# Mutational analysis of a minibinder against a bacterial dehydratase

The target is 3-hydroxymyristoyl/3-hydroxydecanoyl-(acyl carrier protein) dehydratase from Oxalobacteraceae.

Target sequence: MNTLTLHIPPDHPSFAGHFPGMPITPGVVLLDLALHAIAAQLQLDLQHCQIRNLKFLNPVLPDTHLILHYEMNASGTVQFDIMDQQRVAATGVFHA

Starting binder sequence: SDDEIVKGLLNFFKYIIKNFLEKIKNKEDLDIVFGFDPKRDKKKKKRFLKKIIENEDEIIEKLKKEGLGKEFKKIIKLIKEYLKELENQ

The two are predicted to dock like this:
Amino acid sequence: MNTLTLHIPPDHPSFAGHFPGMPITPGVVLLDLALHAIAAQLQLDLQHCQIRNLKFLNPVLPDTHLILHYEMNASGTVQFDIMDQQRVAATGVFHA
Amino acid sequence: SDDEIVKGLLNFFKYIIKNFLEKIKNKEDLDIVFGFDPKRDKKKKKRFLKKIIENEDEIIEKLKKEGLGKEFKKIIKLIKEYLKELENQ
């Protein structure tokens, strides 16, 4: 099973927006951090990356430690789940 | 305070413009930008989008000083269209 840990830094530039009642990590930030971590592990280039079947299922708070589950198939497609404890925060598939 | 909200939105949109502008073409892309569930969070979406619009003039003014005014105008147009759609549901 392929797993990585990811920490959402509480001082990420995207968090300087105050959203009373909605202090969550923006979706593109979550994806950017997660996909770069997975791609670095798999030595993939994300310059022409395509993402499919993307779903944001649960919000991620700043300063959260996440578990990334991922699996690359023979065609080079990577399925991923971004886990916040037992909850799936986001899921999808990317092609590098 | 309103000053902290504007500062935060300014930093957020500078970051989004710098890193993801080419990925923002329609209102559905805003769900990805913000991490909204398309089927859920309608009330939270409206509240968040309204807060951005309430501060639009100051955000535009400050982003123009950094040469990003045109980019933000594209995004705020989509935000307004999305809010209008959400209010009509």
């Amino acid at each position: 099973m392929n797993t990585l840990t990811l920490h959402i830094p509480p001082d990420h530039p995207s968090f300087a927006g105050h959203f009373p009642g909605m202090p969550i990590t923006p979706g593109v930030v979550l994806l950017d951090l997660a996909l770069h971590a997975i791609a670095a592990q798999l030595q993939l280039d994300l310059q022409h990356c395509q993402i499919r079947n993307l779903k944001f299922l649960n919000p991620v708070l700043p300063d959260t430690h996440l578990i990334l589950h991922y699996e690359m198939n023979a065609s080079g497609t990577v399925q991923f789940d971004i886990m916040d404890q037992q909850r799936v925060a986001a899921t999808g598939v990317f092609h590098a | 305070s309103d000053d902290e909200i504007v500062k935060g939105l300014l930093n957020f949109f500078k970051y989004i413009i710098k890193n993801f502008l080419e990925k923002i073409k329609n209102k559905e892309d805003l769900d990805i930008v913000f991490g909204f569930d398309p089927k859920r969070d309608k009330k939270k979406k409206k509240r968040f989008l309204k807060k951005i619009i309430e501060n639009e003039d100051e955000i535009i003014e400050k982003l123009k000083k950094e040469g990003l005014g045109k980019e933000f105008k594209k995004i705020i147009k989509l935000i307004k269209e999305y809010l209008k759609e959400l209010e009509n549901q």

All structures and effects on binding are computed predictions, plausible but unmeasured.

## Trial 1: L9->M and F12->Y

In binder helix 1, L9 grazes target A16 and G17, while F12 rests on target S14 and P26. The predicted effect of L9->M with F12->Y is unfavorable, so the starting design remains the current lead. The variant has no reliable pose; the added hydroxyl may fit poorly, but neither mutation is isolated.

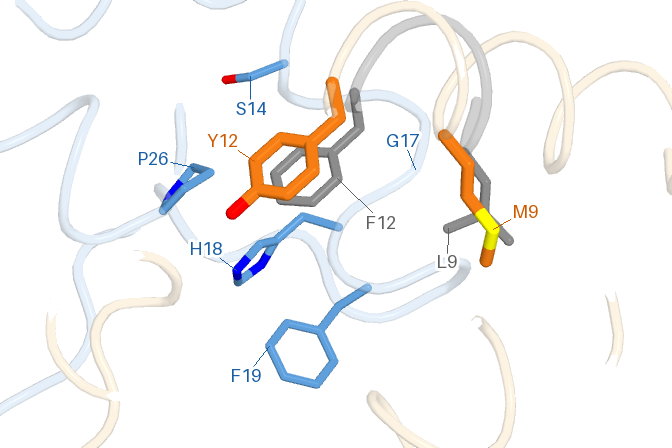
F12->Y and L9->M, with old side chains gray, new ones orange, and target S14, G17, H18, F19 and P26 blue. In every panel, a dashed line is a polar contact in that particular model; the description keeps to bonds found in a majority of the models.

## Trial 2: Y15->L and E71->D

Binder Y15, in helix 1, lies against target H12 and V29; E71, in helix 4, has no steady partner. Relative to the current lead, the modelled outcome is a loss. No dependable pose emerges, leaving the cause open.

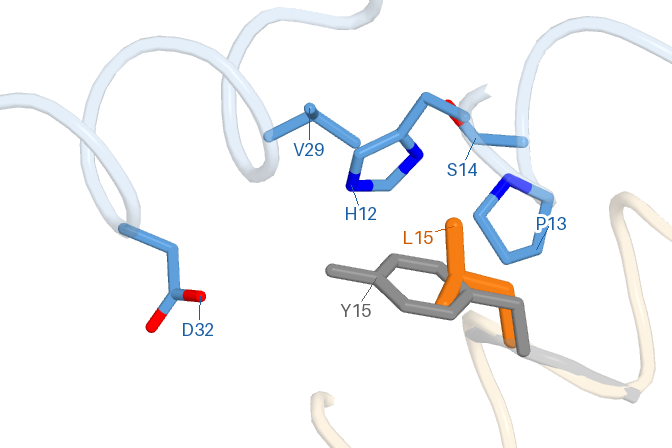
Y15->L, overlaid on the earlier pose, near target H12, P13 and V29.

## Trial 3: F20->Y and K51->F

Binder F20, in helix 1, meets target V28 and D32, whereas K51, in helix 3, makes no lasting contact. The pair is predicted to outperform the current lead and is carried forward.

Y20 keeps the packing and hydrogen-bonds to target D32, and F51 brushes target P20. Binder F34 gains packing and a backbone hydrogen bond with target H18, while binder Y15 exchanges target V29 for P13. A hydroxyl plausibly suits the acidic D32, though either mutation could be responsible.

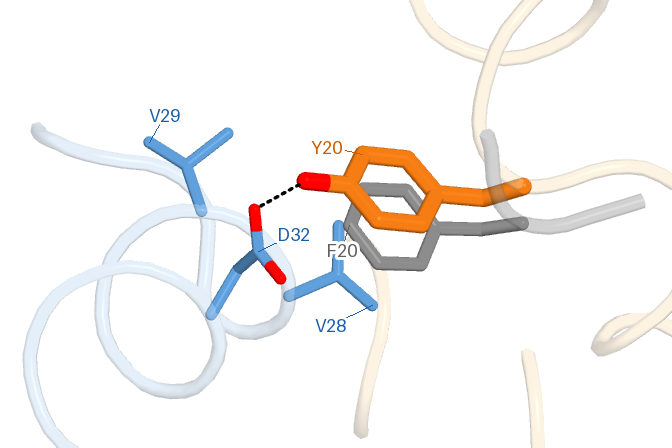
F20->Y beside target V28, V29 and D32.

## Trial 4: F12->R and F36->M

Binder F12 sits among target S14, G17, H18 and P26, and binder loop residue F36 touches target F19. The computed call on these mutations is strongly unfavorable. No pose is trustworthy, perhaps because charged arginine and flexible methionine poorly replace flat, nonpolar rings.

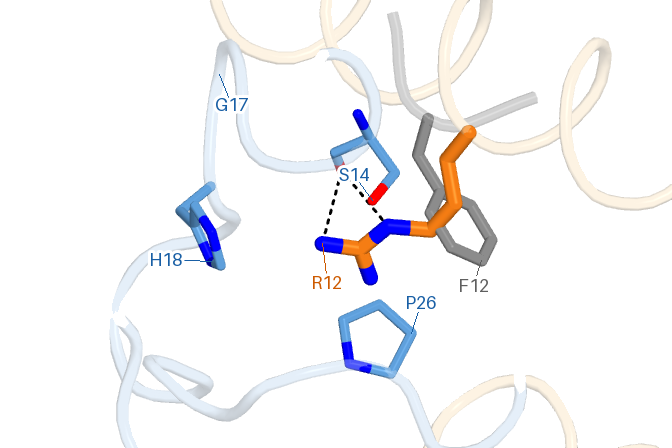
F12->R among target S14, G17, H18 and P26.

## Trial 5: K23->Q and F48->Q

Binder K23, in helix 1, has no regular partner; F48, in helix 3, leans on target F19. Compared with the current lead, the expected result is a loss. Q48 still reaches F19, but binder R40 loses its hydrogen bond to the target L57 backbone. Other contacts form with target F19, V28 and V29, so the contacts offer no clear explanation.

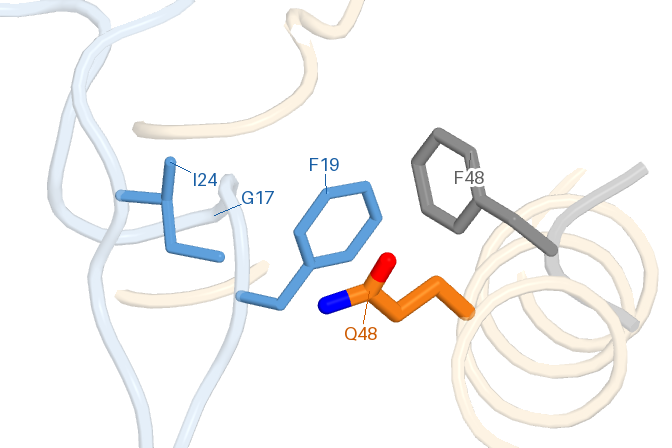
F48->Q near target G17, F19 and I24.

## Trial 6: Y20->L and F48->M

Binder Y20 contacts target V28 and hydrogen-bonds to D32, while binder F48 meets target F19. In the prediction, this pair falls far below the current lead. It lacks a credible pose, and leucine's inability to supply that hydrogen bond may contribute.

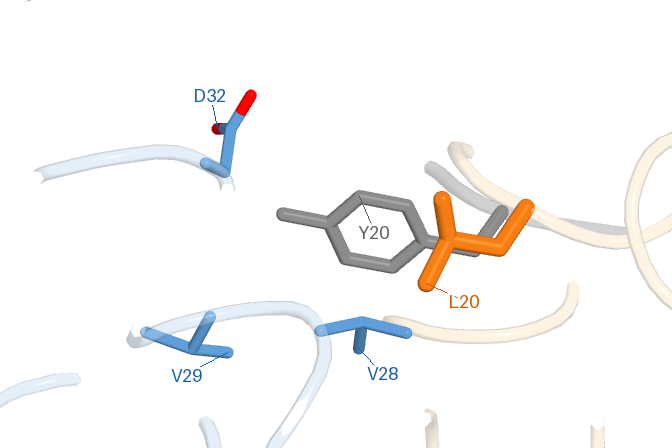
Y20->L, overlaid on the earlier pose, near target V28, V29 and D32.

## Trial 7: I32->Y and F51->R

Binder I32, in helix 2, touches target L54 and shares a backbone hydrogen bond with target V28; binder F51 skims target P20. The modelled verdict is highly unfavorable. The binder cannot be placed with confidence. Tyrosine may be too bulky beside L54, or arginine too polar beside P20.

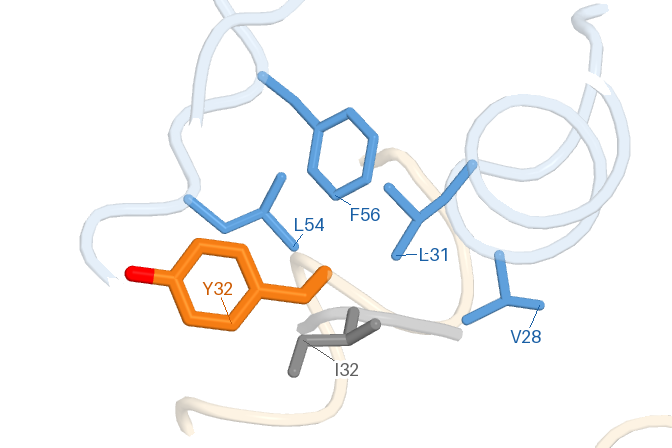
I32->Y near target V28, L31, L54 and F56.

## Trial 8: Y15->L and K27->P

Binder Y15 now covers target H12, P13 and S14 and hydrogen-bonds to H12; K27, in helix 2, has no stable contact. Against the current lead, the predicted outcome is a large loss. No convincing pose results. Proline may distort the backbone, or this particular arrangement may depend on the tyrosine.

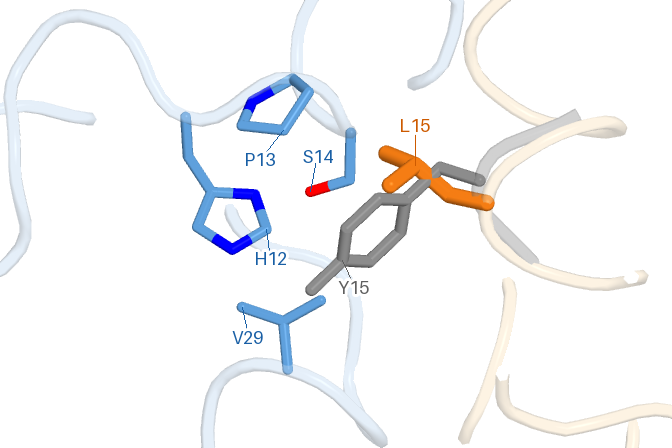
Y15->L, overlaid on the earlier pose, near target H12, P13 and S14.

## Trial 9: I16->V and F48->Q

Binder I16, in helix 1, only just reaches target V28, and binder F48 rests on target F19. This pair is computed to outperform the current lead and replaces it.

V16 and Q48 keep those contacts, but the pose shifts. Binder N11 gains target P13, and binder Y15 leaves target H12 and P13 for V28 and V29. Since F48->Q also appears in trial 5, the difference lies in adding I16->V or retaining K23. The smaller valine may let helix 1 settle differently.

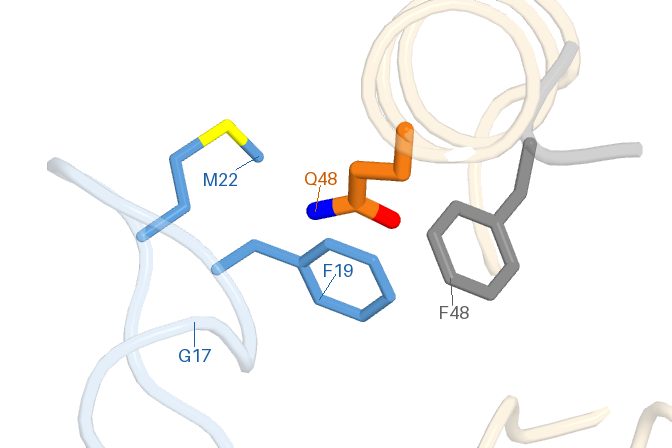
F48->Q near target G17, F19 and M22.

## Trial 10: Y15->L and Q48->A

Binder Y15 now contacts target V28, V29 and D32, hydrogen-bonding to the last, and binder Q48 touches target F19. The predicted call is favorable, and both mutations are kept.

L15 retains target V28 and A48 retains target F19, although binder D37 and R40 lose target N58 and I24, respectively. Smaller nonpolar side chains apparently suffice against these hydrophobic partners. Y15->L accompanies losses in trials 2 and 8, so its effect may depend on the pose, or its companion mutations may decide the outcomes.

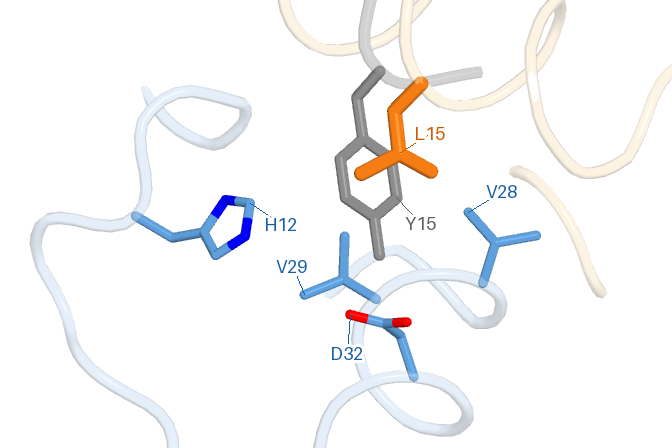
Y15->L near target H12, V28, V29 and D32.

## Trial 11: N11->V and K44->P

Binder N11, in helix 1, touches target P13 and hydrogen-bonds to its backbone; K44, in helix 3, meets target M22. The computed outcome is a loss relative to the current lead. V11 contacts target P13 and S14 without the hydrogen bond. P44 keeps target M22, but binder R47 loses it. The missing amide or a proline-disturbed helix could be responsible.

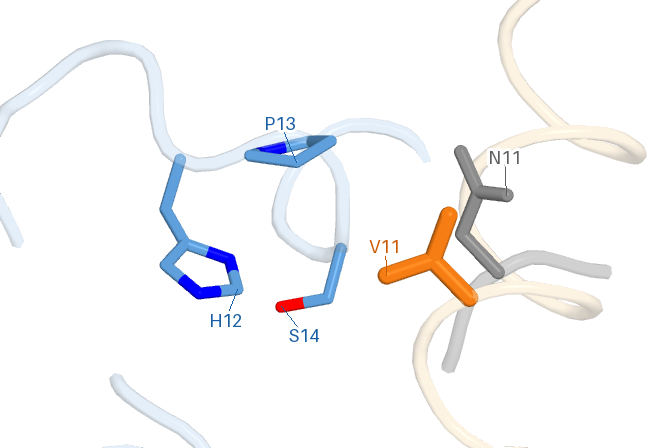
N11->V beside target H12, P13 and S14.

## Trial 12: F12->M and L15->S

Binder F12 lies against target S14, H18 and P26, and binder L15 against target V28. The pair is expected to trail the current lead by far. M12 keeps the same partners, whereas S15 has no persistent contact. Lost hydrophobic packing is a likely cause, though methionine may also fill its site less well than a ring.

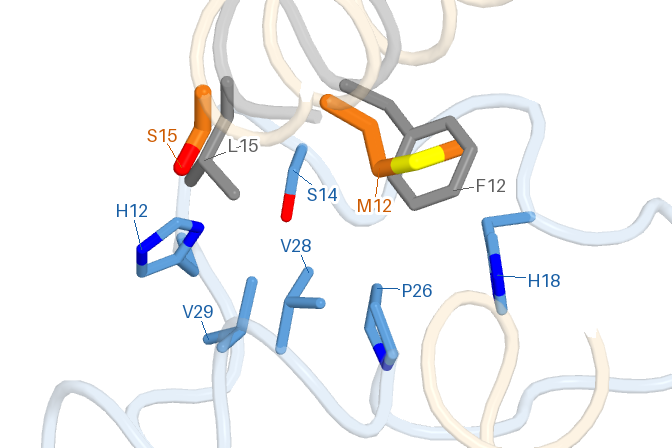
F12->M and L15->S near target S14, H18, P26 and V28.

## Trial 13: K23->R and I32->K

Binder K23 has no steady partner. Binder I32 nestles against target L54 and F56, with a backbone hydrogen bond to target G27. The predicted effect is strongly unfavorable. There is no reliable pose, plausibly because lysine brings charge to a hydrophobic patch.

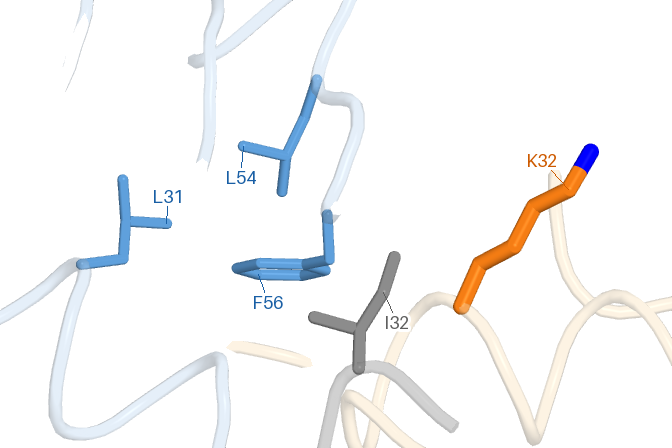
I32->K near target L31, L54 and F56.

## Trial 14: V33->Q and I52->W

Binder V33, in helix 2, touches target V28 and bonds backbone to backbone with G27; I52, in helix 3, meets target F19. The modelled result is a large loss against the current lead.

Q33 keeps its contacts and adds target F56, while W52 meets target H18 instead of F19. The pose shifts, breaking binder N11's hydrogen bond and the packing of binder Y20 and F34 against target V28 and H18, respectively. The added bulk probably displaces the binder.

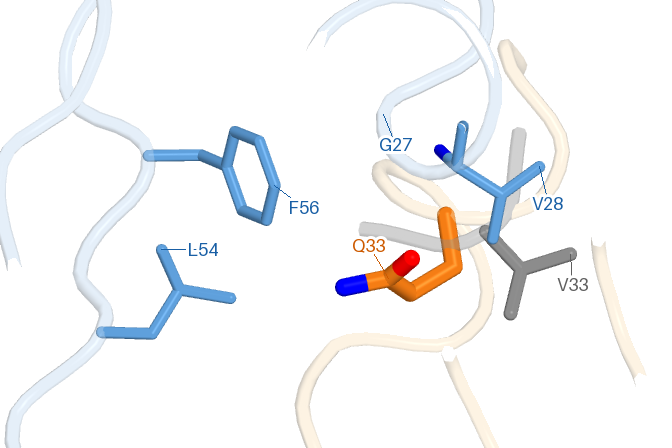
V33->Q near target G27, V28, L54 and F56.

## Trial 15: G35->E and D37->N

In the binder loop, G35 lightly touches target I24 through G27 and P59, and D37 rests on target P59. The computed verdict is highly unfavorable. No dependable pose is found; this close approach may leave no room for glutamate.

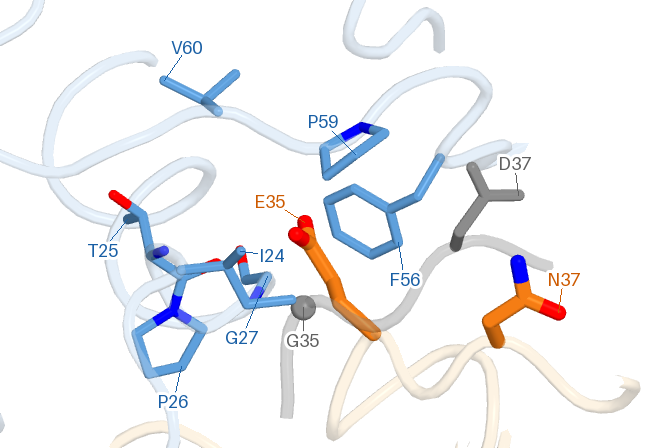
G35->E and D37->N near target I24, T25, P26, G27 and P59.

## Trial 16: A48->F and I59->L

In binder helix 3, A48 contacts target F19, while I59 has no consistent partner. The pair is predicted to underperform the current lead by a wide margin. Its placement is uncertain. Phenylalanine occupies position 48 in earlier leads, but the shifted interface may no longer accommodate it.

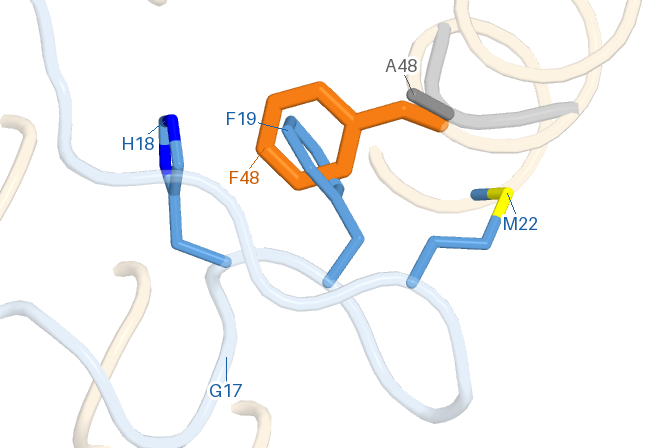
A48->F, overlaid on the earlier pose, near target G17, H18, F19 and M22.

## The final design

The overall best design comes from trial 10 and is predicted to bind far better than the start. It carries Y15->L, I16->V, F20->Y, F48->A and K51->F.

Final sequence: SDDEIVKGLLNFFKLVIKNYLEKIKNKEDLDIVFGFDPKRDKKKKKRALKFIIENEDEIIEKLKKEGLGKEFKKIIKLIKEYLKELENQ

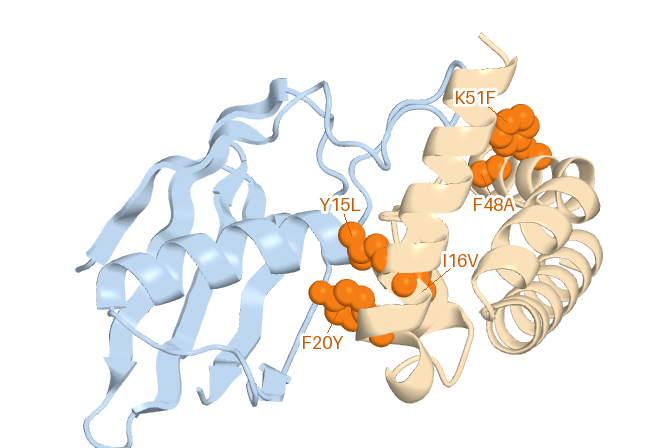
The final complex, with the target pale blue, the binder pale orange and side chains that differ from the start as orange spheres.

## What this target wants from a binder

The predictions favor close nonpolar packing supported by hydrogen bonds, although paired mutations leave individual preferences tentative. In binder helix 1, they favor an amide at 11 for the target P13 backbone, phenylalanine at 12 against target H18 and P26, and aliphatic residues at 15 and 16 near target V28. Tyrosine is preferred at 20, where it hydrogen-bonds to the target V28 backbone in the final model.

Binder I32 and V33 supply compact hydrophobic side chains for target L54, F56 and V28, with backbone bonds to target G27. Binder F34, F36, A48 and I52 surround target F19, and binder F51 covers target P20.

The predictions disfavor charge at binder positions 12, 32 and 35, a small polar residue at 15, and added bulk at 32, 33, 48 or 52. Prolines introduced into helices also accompany predicted losses.